The target is a nuclear transport factor 2 family protein from Actinomycetes.

Target sequence: MDETTAVEDARDGATTPSQVVTGFVAAFGTREAARLAPYLHEDIEFQAYGDAPVHGRDAVLAIWAGVFASMAAVEFRTLNRATNGDLVIEEQVHGLGLPGRPVAPIRNMAVYRVQHGRIIEWRDYTNPEYARTLM

Starting binder: SEEEKREFLRVFAKTVLKNAKFIVEILIEKGDLELIKEYLEQMAERQKDPEGLEILKRLVRKLIKYGIPKEEIRKMIENLGEFKEELLEVVD

This is the structural model for those sequences.
């Protein structure tokens, strides 16, 4: 049960899309890419604003491992949420830290689609010009 | 698999480099040269392998491209231990 205990919220068939996303957003605080894995469908498509889509759980984990390694802080929190069936749409703060500077509270909109307790689509939207001013 | 592991590391390194360039660019624009030095030292400490050295070489080339004086860049890399000599070759 060690691995299933660590991923219980993401792999429990009774877990709602909203609960999956709550656990996923909270997991960023660990700064460990392995802790994101239970929330992600093997065939996930992830698209950050301004980038081409990325396919596959391992690729998404590699990206976020890179983000954790290169940023002094990564602090995500939910401001508002709307749900429609398997879709969860969130207004979030993506707190990103640079060396020796306060954590920048960057506003972000995210869309998640959840299937079988795992995120299979994830799209992020932000204003990169404004984000730059906060950093 | 070995192929999957190599692909993971490739995507990881690409992401680190992309973010490091973005961070350095912002710090240049803000004139925070001492913070650039601190960031390069943290990067060197976190990744002491050939990929980490390659990332640092790319960042030094970016500093040169943005017109940071070579004497300032030498100060930024002065405490990077075993990487210092190879990075000085990029500066000089």
């Amino acid at each position: 049960m060690d691995e299933t205990t660590a991923v219980e919220d993401a792999r429990d068939g009774a877990t709602t899309p909203s609960q999956v996303v709550t656990g996923f957003v909270a997991a960023f605080g660990t700064r460990e890419a392995a802790r994101l894995a239970p929330y992600l469908h093997e065939d996930i498509e992830f698209q950050a604003y301004g980038d081409a889509p990325v396919h596959g759980r391992d690729a998404v984990l590699a990206i976020w491992a890179g983000v954790f390694a290169s940023m002094a802080a990564v602090e995500f929190r939910t401001l508002n949420r709307a749900t429609n069936g398997d879709l969860v749409i969130e207004e979030q703060v993506h707190g990103l830290g640079l060396p020796g500077r306060p954590v920048a509270p960057i506003r972000n909109m995210a869309v998640y689609r959840v299937q079988h307790g795992r995120i299979i689509e994830w799209r992020d939207y932000t204003n990169p010009e404004y984000a730059r001013t906060l950093m | 698999s070995e192929e999957e592991k190599r692909e993971f590391l490739r995507v990881f390194a690409k992401t680190v480099l992309k973010n490091a360039k973005f961070i350095v660019e912002i710090l240049i624009e803000k004139g925070d040269l001492e913070l650039i030095k601190e960031y390069l030292e943290q990067m060197a400490e976190r990744q002491k392998d050939p990929e980490g050295l390659e990332i640092l070489k790319r960042l030094v080339r970016k500093l040169i491209k943005y017109g940071i004086p070579k004497e300032e860049i030498r100060k930024m890399i002065e405490n990077l231990g075993e990487f210092k000599e190879e990075l000085l070759e990029v500066v000089d």

Every structure and outcome here comes from a computational model, so the effects are plausible predictions that no experiment has checked.

The first mutant combines F8Y, L9A and V11I, and predicted binding is stronger. Isoleucine at 11 keeps valine's contacts with the target's A62 and I63 and also reaches A59, a plausible benefit of its extra carbon. Y8 sits against target L61 and A62 just as phenylalanine did, while position 9 makes no lasting contact either way. This mutant becomes the current lead.

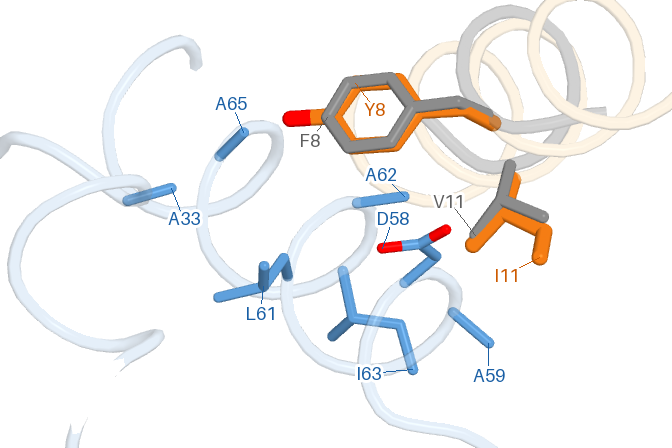
F8Y and V11I near target A59, L61, A62 and I63, with old side chains in gray, new ones in orange and target residues in blue. Only one of the repeated predictions is pictured each time, with dashes for its possible hydrogen bonds; a bond that most other predictions lack is treated as absent in the text.

Y8F, Q42F and R46K together strengthen predicted binding again. On the binder's second helix, Q42 only grazed the target, whereas F42 lies across its S70, M71, A72 and P99. That added packing may outweigh what K46 gives up: arginine's hydrogen bonds to the target backbone at A69 and M71. Position 8 returns to phenylalanine with the same neighbors. All three swaps carry forward.

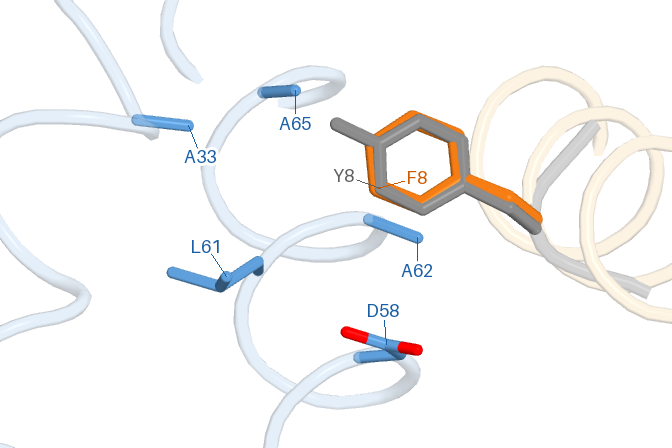
Y8F beside target L61, A62 and A65.

With F12L, I26D and K30V, predicted binding is far weaker, and the model cannot place the binder reliably. In the current lead, F12 rests on target A65, G66 and A69, I26 leans on R132 and M135, and K30 hydrogen-bonds to the M135 backbone. A short, charged aspartate may suit that packing poorly, but there are no new contacts to confirm it.

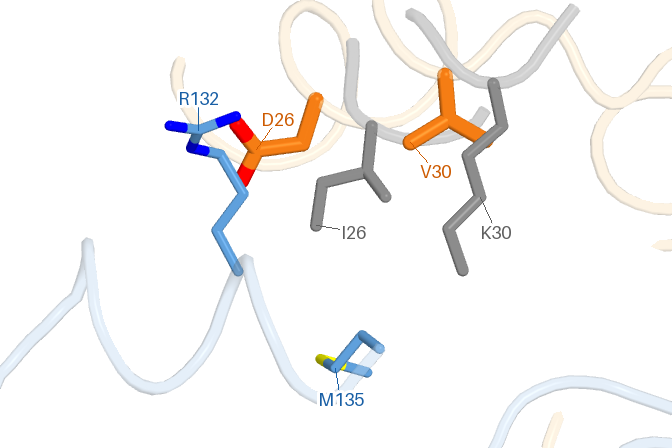
I26D and K30V overlaid on the current lead's pose, near target R132 and M135.

F12V, T15D and I23W also make predicted binding much weaker. V12 loses the target's G66 and A69 while picking up A62. D15 loses G66 and sets a charge against the nonpolar I63, which is probably costly. W23 adds bulk without finding new partners beyond target M71, L98 and M135.

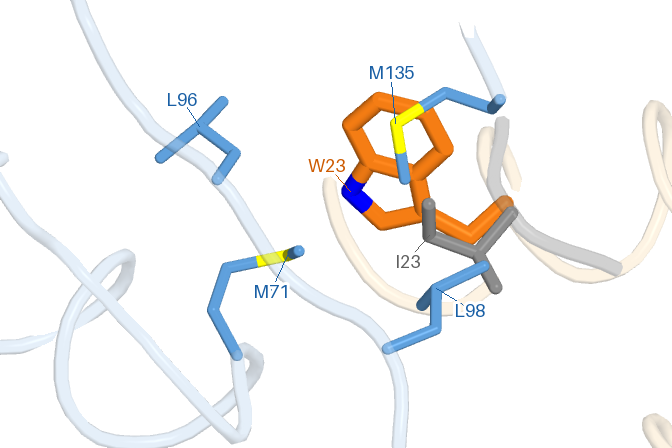
I23W among target M71, L96, L98 and M135.

Next come I23A, D32E and M43L, which yield stronger predicted binding. A23 keeps only the target's L98, but the binder's F22, L27 and K30 gain contacts with M135, L98 and R101, respectively. Perhaps a smaller residue lets the first helix settle closer. E32 preserves the salt bridge to target R101, and L43 touches S70 as methionine did. This is now the current lead.

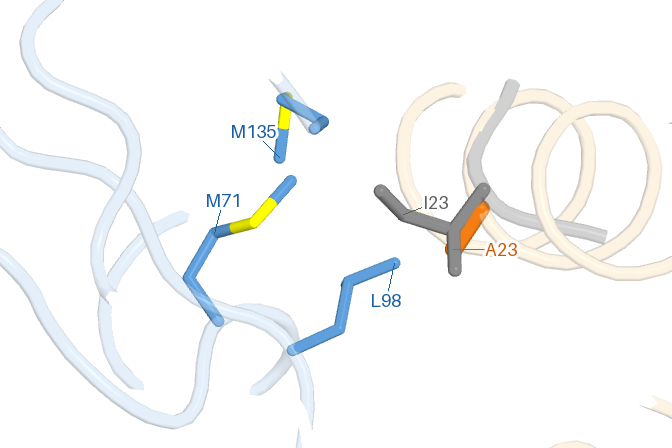
I23A near target M71, L98 and M135.

Predicted binding hardly moves with F12E, F22Y and E38K, so the current lead stays. E12 holds on to only A65 of the target, which the binder's F8 now also reaches. Y22 keeps phenylalanine's place on target R132 and M135, and K38 drifts from P99. The ring at 12 appears dispensable, at least in this combination.

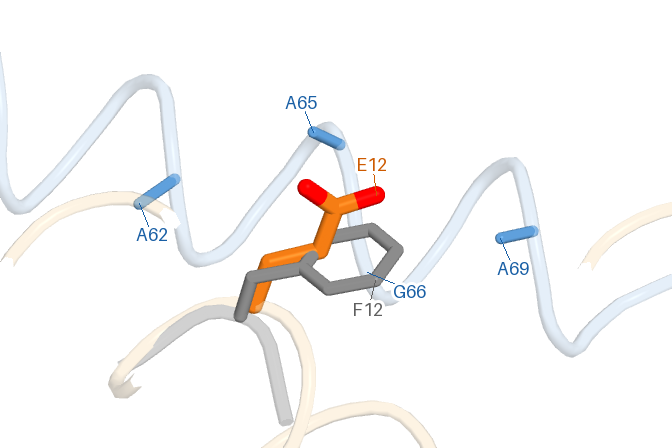
F12E beside target A62, A65, G66 and A69.

The mutant carrying L27A, E38D and K46F has weaker predicted binding. All three positions let go of the target: 27 leaves L98 and R101, 38 leaves P99, and 46 leaves A69. The binder's Y39 also trades its hydrogen bond to the target's S70 backbone for one to P99. Shortening side chains at 27 and 38 seems to leave this loop less well held.

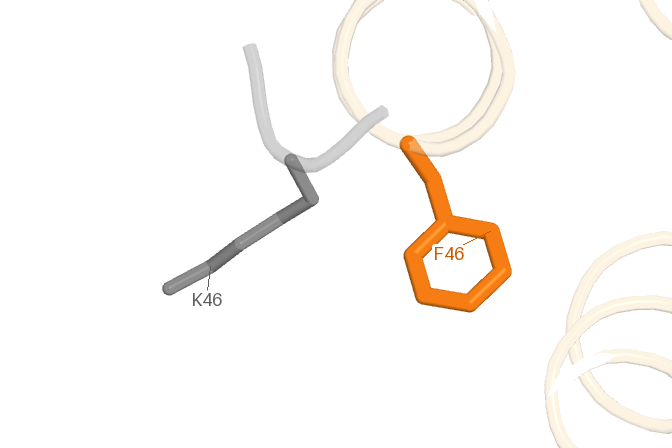
K46F, with the old binder overlaid on the new pose and no target residue near enough to draw.

F12Q, N19Y and Y39R leave predicted binding far weaker. Y39 used its ring against target L98 and P99 and hydrogen-bonded to the S70 backbone, while R39 merely brushes P99. Y19 reaches target V67 but forfeits asparagine's hydrogen bond to S70. Q12 retains only A65, just as E12 did, so the losses around S70 are the likelier cause.

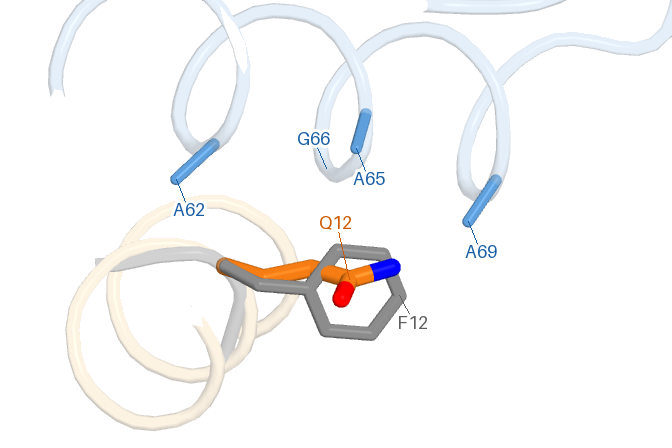
F12Q next to target A62, A65, G66 and A69.

For T15S, F42M and K46R, predicted binding is about level with the current lead, which stands. M42 covers target S70, M71 and A72 but misses A69 and P99. Meanwhile, R46 hydrogen-bonds to the target backbone at F68, A69 and M71, and S15 exchanges contact with G66 for a hydrogen bond to the I63 backbone. The polar gains may offset the lost packing.

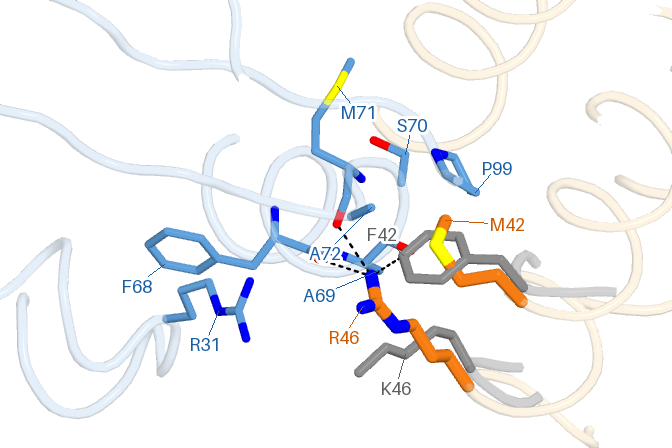
F42M and K46R around target R31, F68 through A72, and P99.

A large drop in predicted binding follows K18R, E25M and F42P. R18 maintains the salt bridge to target D51, but neutral M25 cannot replace glutamate's pairing with R132. P42 loses the whole patch that phenylalanine covered, and proline may also distort the binder's second helix.

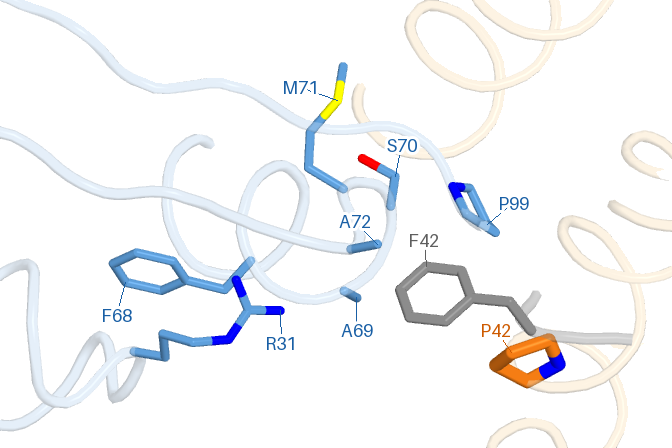
F42P near target A69, S70, M71, A72 and P99.

F12M, E32D and E38R make little difference to predicted binding and are not kept. M12 touches only target A65, again joined by the binder's F8. D32 loses the salt bridge to target R101, and R38 just skims P99 and G100. These lost contacts appear to matter little here.

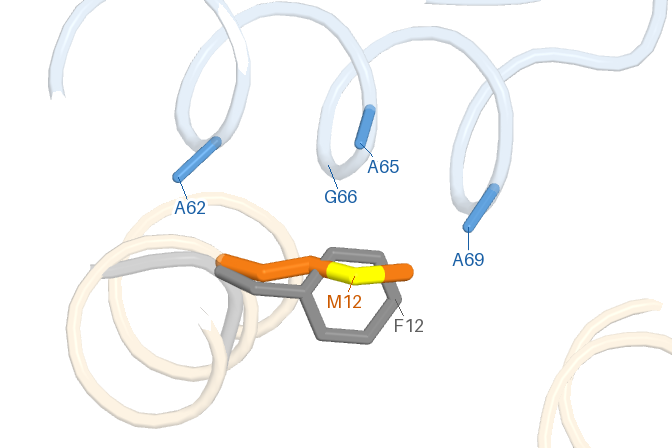
F12M alongside target A62, A65, G66 and A69.

Predicted binding weakens with F12I, A23W and E25Y. Like valine earlier, I12 contacts the target's A62 and A65 in place of the A65, G66 and A69 patch. W23 reaches target M135, but the binder's K30 loses it and Y39 slips off P99, possibly because the large ring pushes the partners apart. Y25 gives up the salt bridge to target R132.

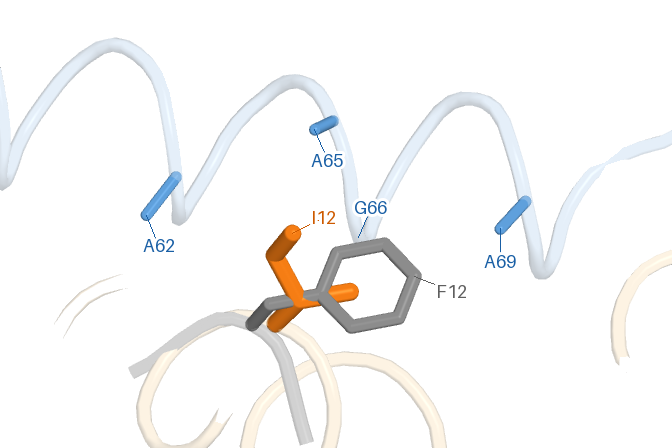
F12I by target A62, A65, G66 and A69.

I11L, L27E and F42A produce much weaker predicted binding. L11 keeps the target's A59 but not A62 or I63, and A42 reaches only P99. E27 forms a salt bridge with target R101 at the expense of packing on L98. The new charge pair apparently cannot repay so much lost nonpolar contact.

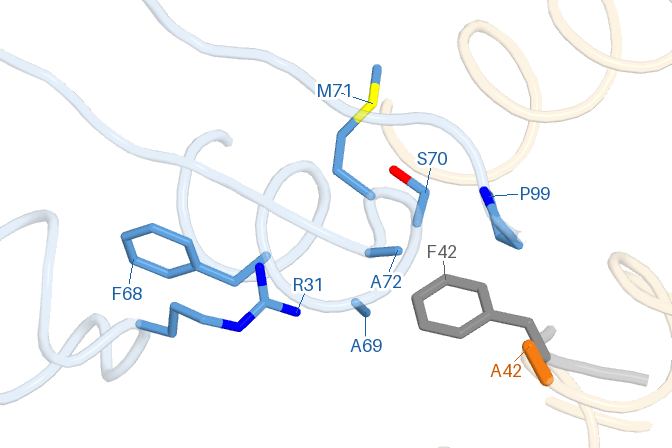
F42A near target A69, S70, M71, A72 and P99.

Swapping in K30M, F42V and K46Q makes predicted binding far weaker, with no dependable placement of the binder. In the current lead, K30 lies on target R101 and M135, F42 spans A69 through A72 and P99, and K46 touches A69. The swaps remove positive charges near target R101 and R31, which might have seemed helpful. Shrinking position 42 is a reasonable suspect, though no new contacts are available to show it.

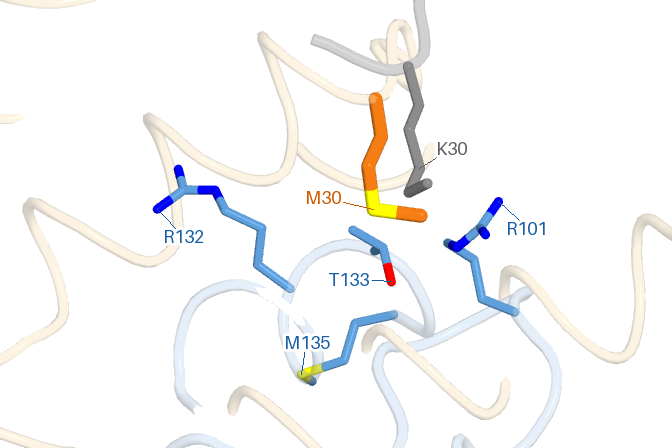
K30M overlaid on the current lead's pose, near target R101, R132, T133 and M135.

With E38Q, Y39S and K46Y, predicted binding is again much weaker. Serine at 39 seems too short for tyrosine's job, losing both the target's L98 and the hydrogen bond to the S70 backbone. Q38 only grazes target P99 and G100, while Y46 still meets A69. Farther away, the binder's E25 loses its salt bridge to target R132.

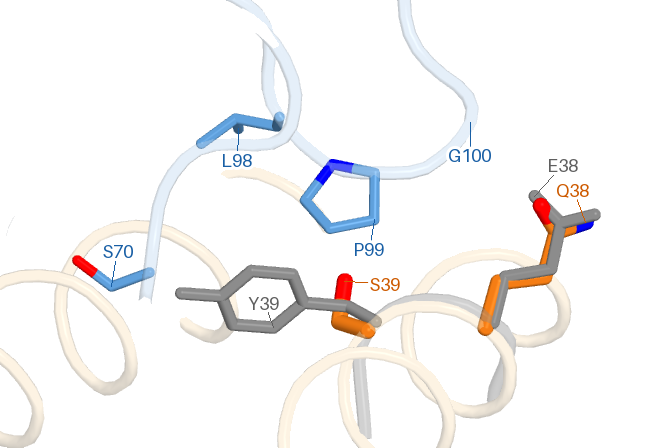
Y39S and E38Q beside target S70, L98, P99 and G100.

K18H, F22E and K46M weaken predicted binding sharply, and the model finds no convincing complex. K18 had paired with target D51, F22 had rested on R132 and M135, and K46 had touched A69. Mostly neutral histidine is probably a poor partner for D51, and glutamate lacks phenylalanine's broad nonpolar face, but the individual effects cannot be separated.

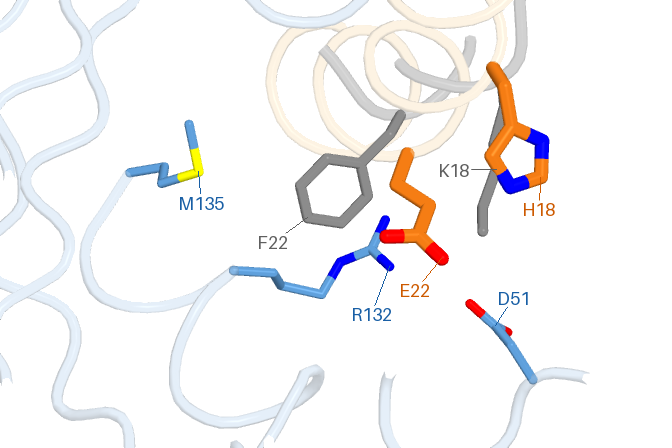
F22E and K18H overlaid on the current lead's pose, near target D51, R132 and M135.

The best design overall is the one completed by I23A, D32E and M43L. It also carries L9A, V11I, Q42F and R46K, and its predicted binding is far stronger than the starting binder's, with a confidently modelled interface.

Final binder: SEEEKREFARIFAKTVLKNAKFAVEILIEKGELELIKEYLEFLAEKQKDPEGLEILKRLVRKLIKYGIPKEEIRKMIENLGEFKEELLEVVD

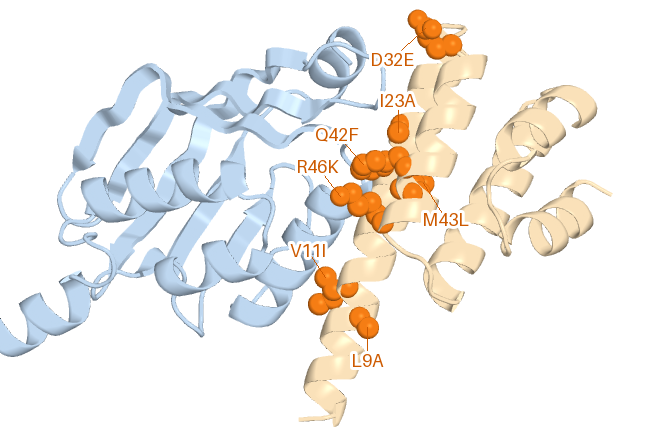
The whole final complex, with the target in pale blue, the binder in pale orange and side chains that differ from the start as orange spheres.

Because the swaps came in groups, the lessons are patterns across mutants. The predictions favor a binder that covers the target's A69 to A72 stretch and its L98 and P99 loop. That calls for a large nonpolar residue at binder position 42, tyrosine at 39, leucine at 27 and a small residue at 23. The hydrogen bonds from N19 and Y39 to target S70 look worth keeping.

Along the binder's first helix, the model favors I11 against target A59, A62 and I63, threonine or serine at 15, and an aromatic ring at 22 against R132 and M135. It also prefers to keep K18 paired with target D51 and E25 with R132. Lysine or arginine suits binder position 46 despite the nearby target R31, while positions 12, 32 and 38 tolerate some changes.

The predictions argue against small residues or proline at binder position 42, tryptophan at 23, losing the tyrosine at 39, and acidic side chains at the packing positions 15, 22, 26 and 27.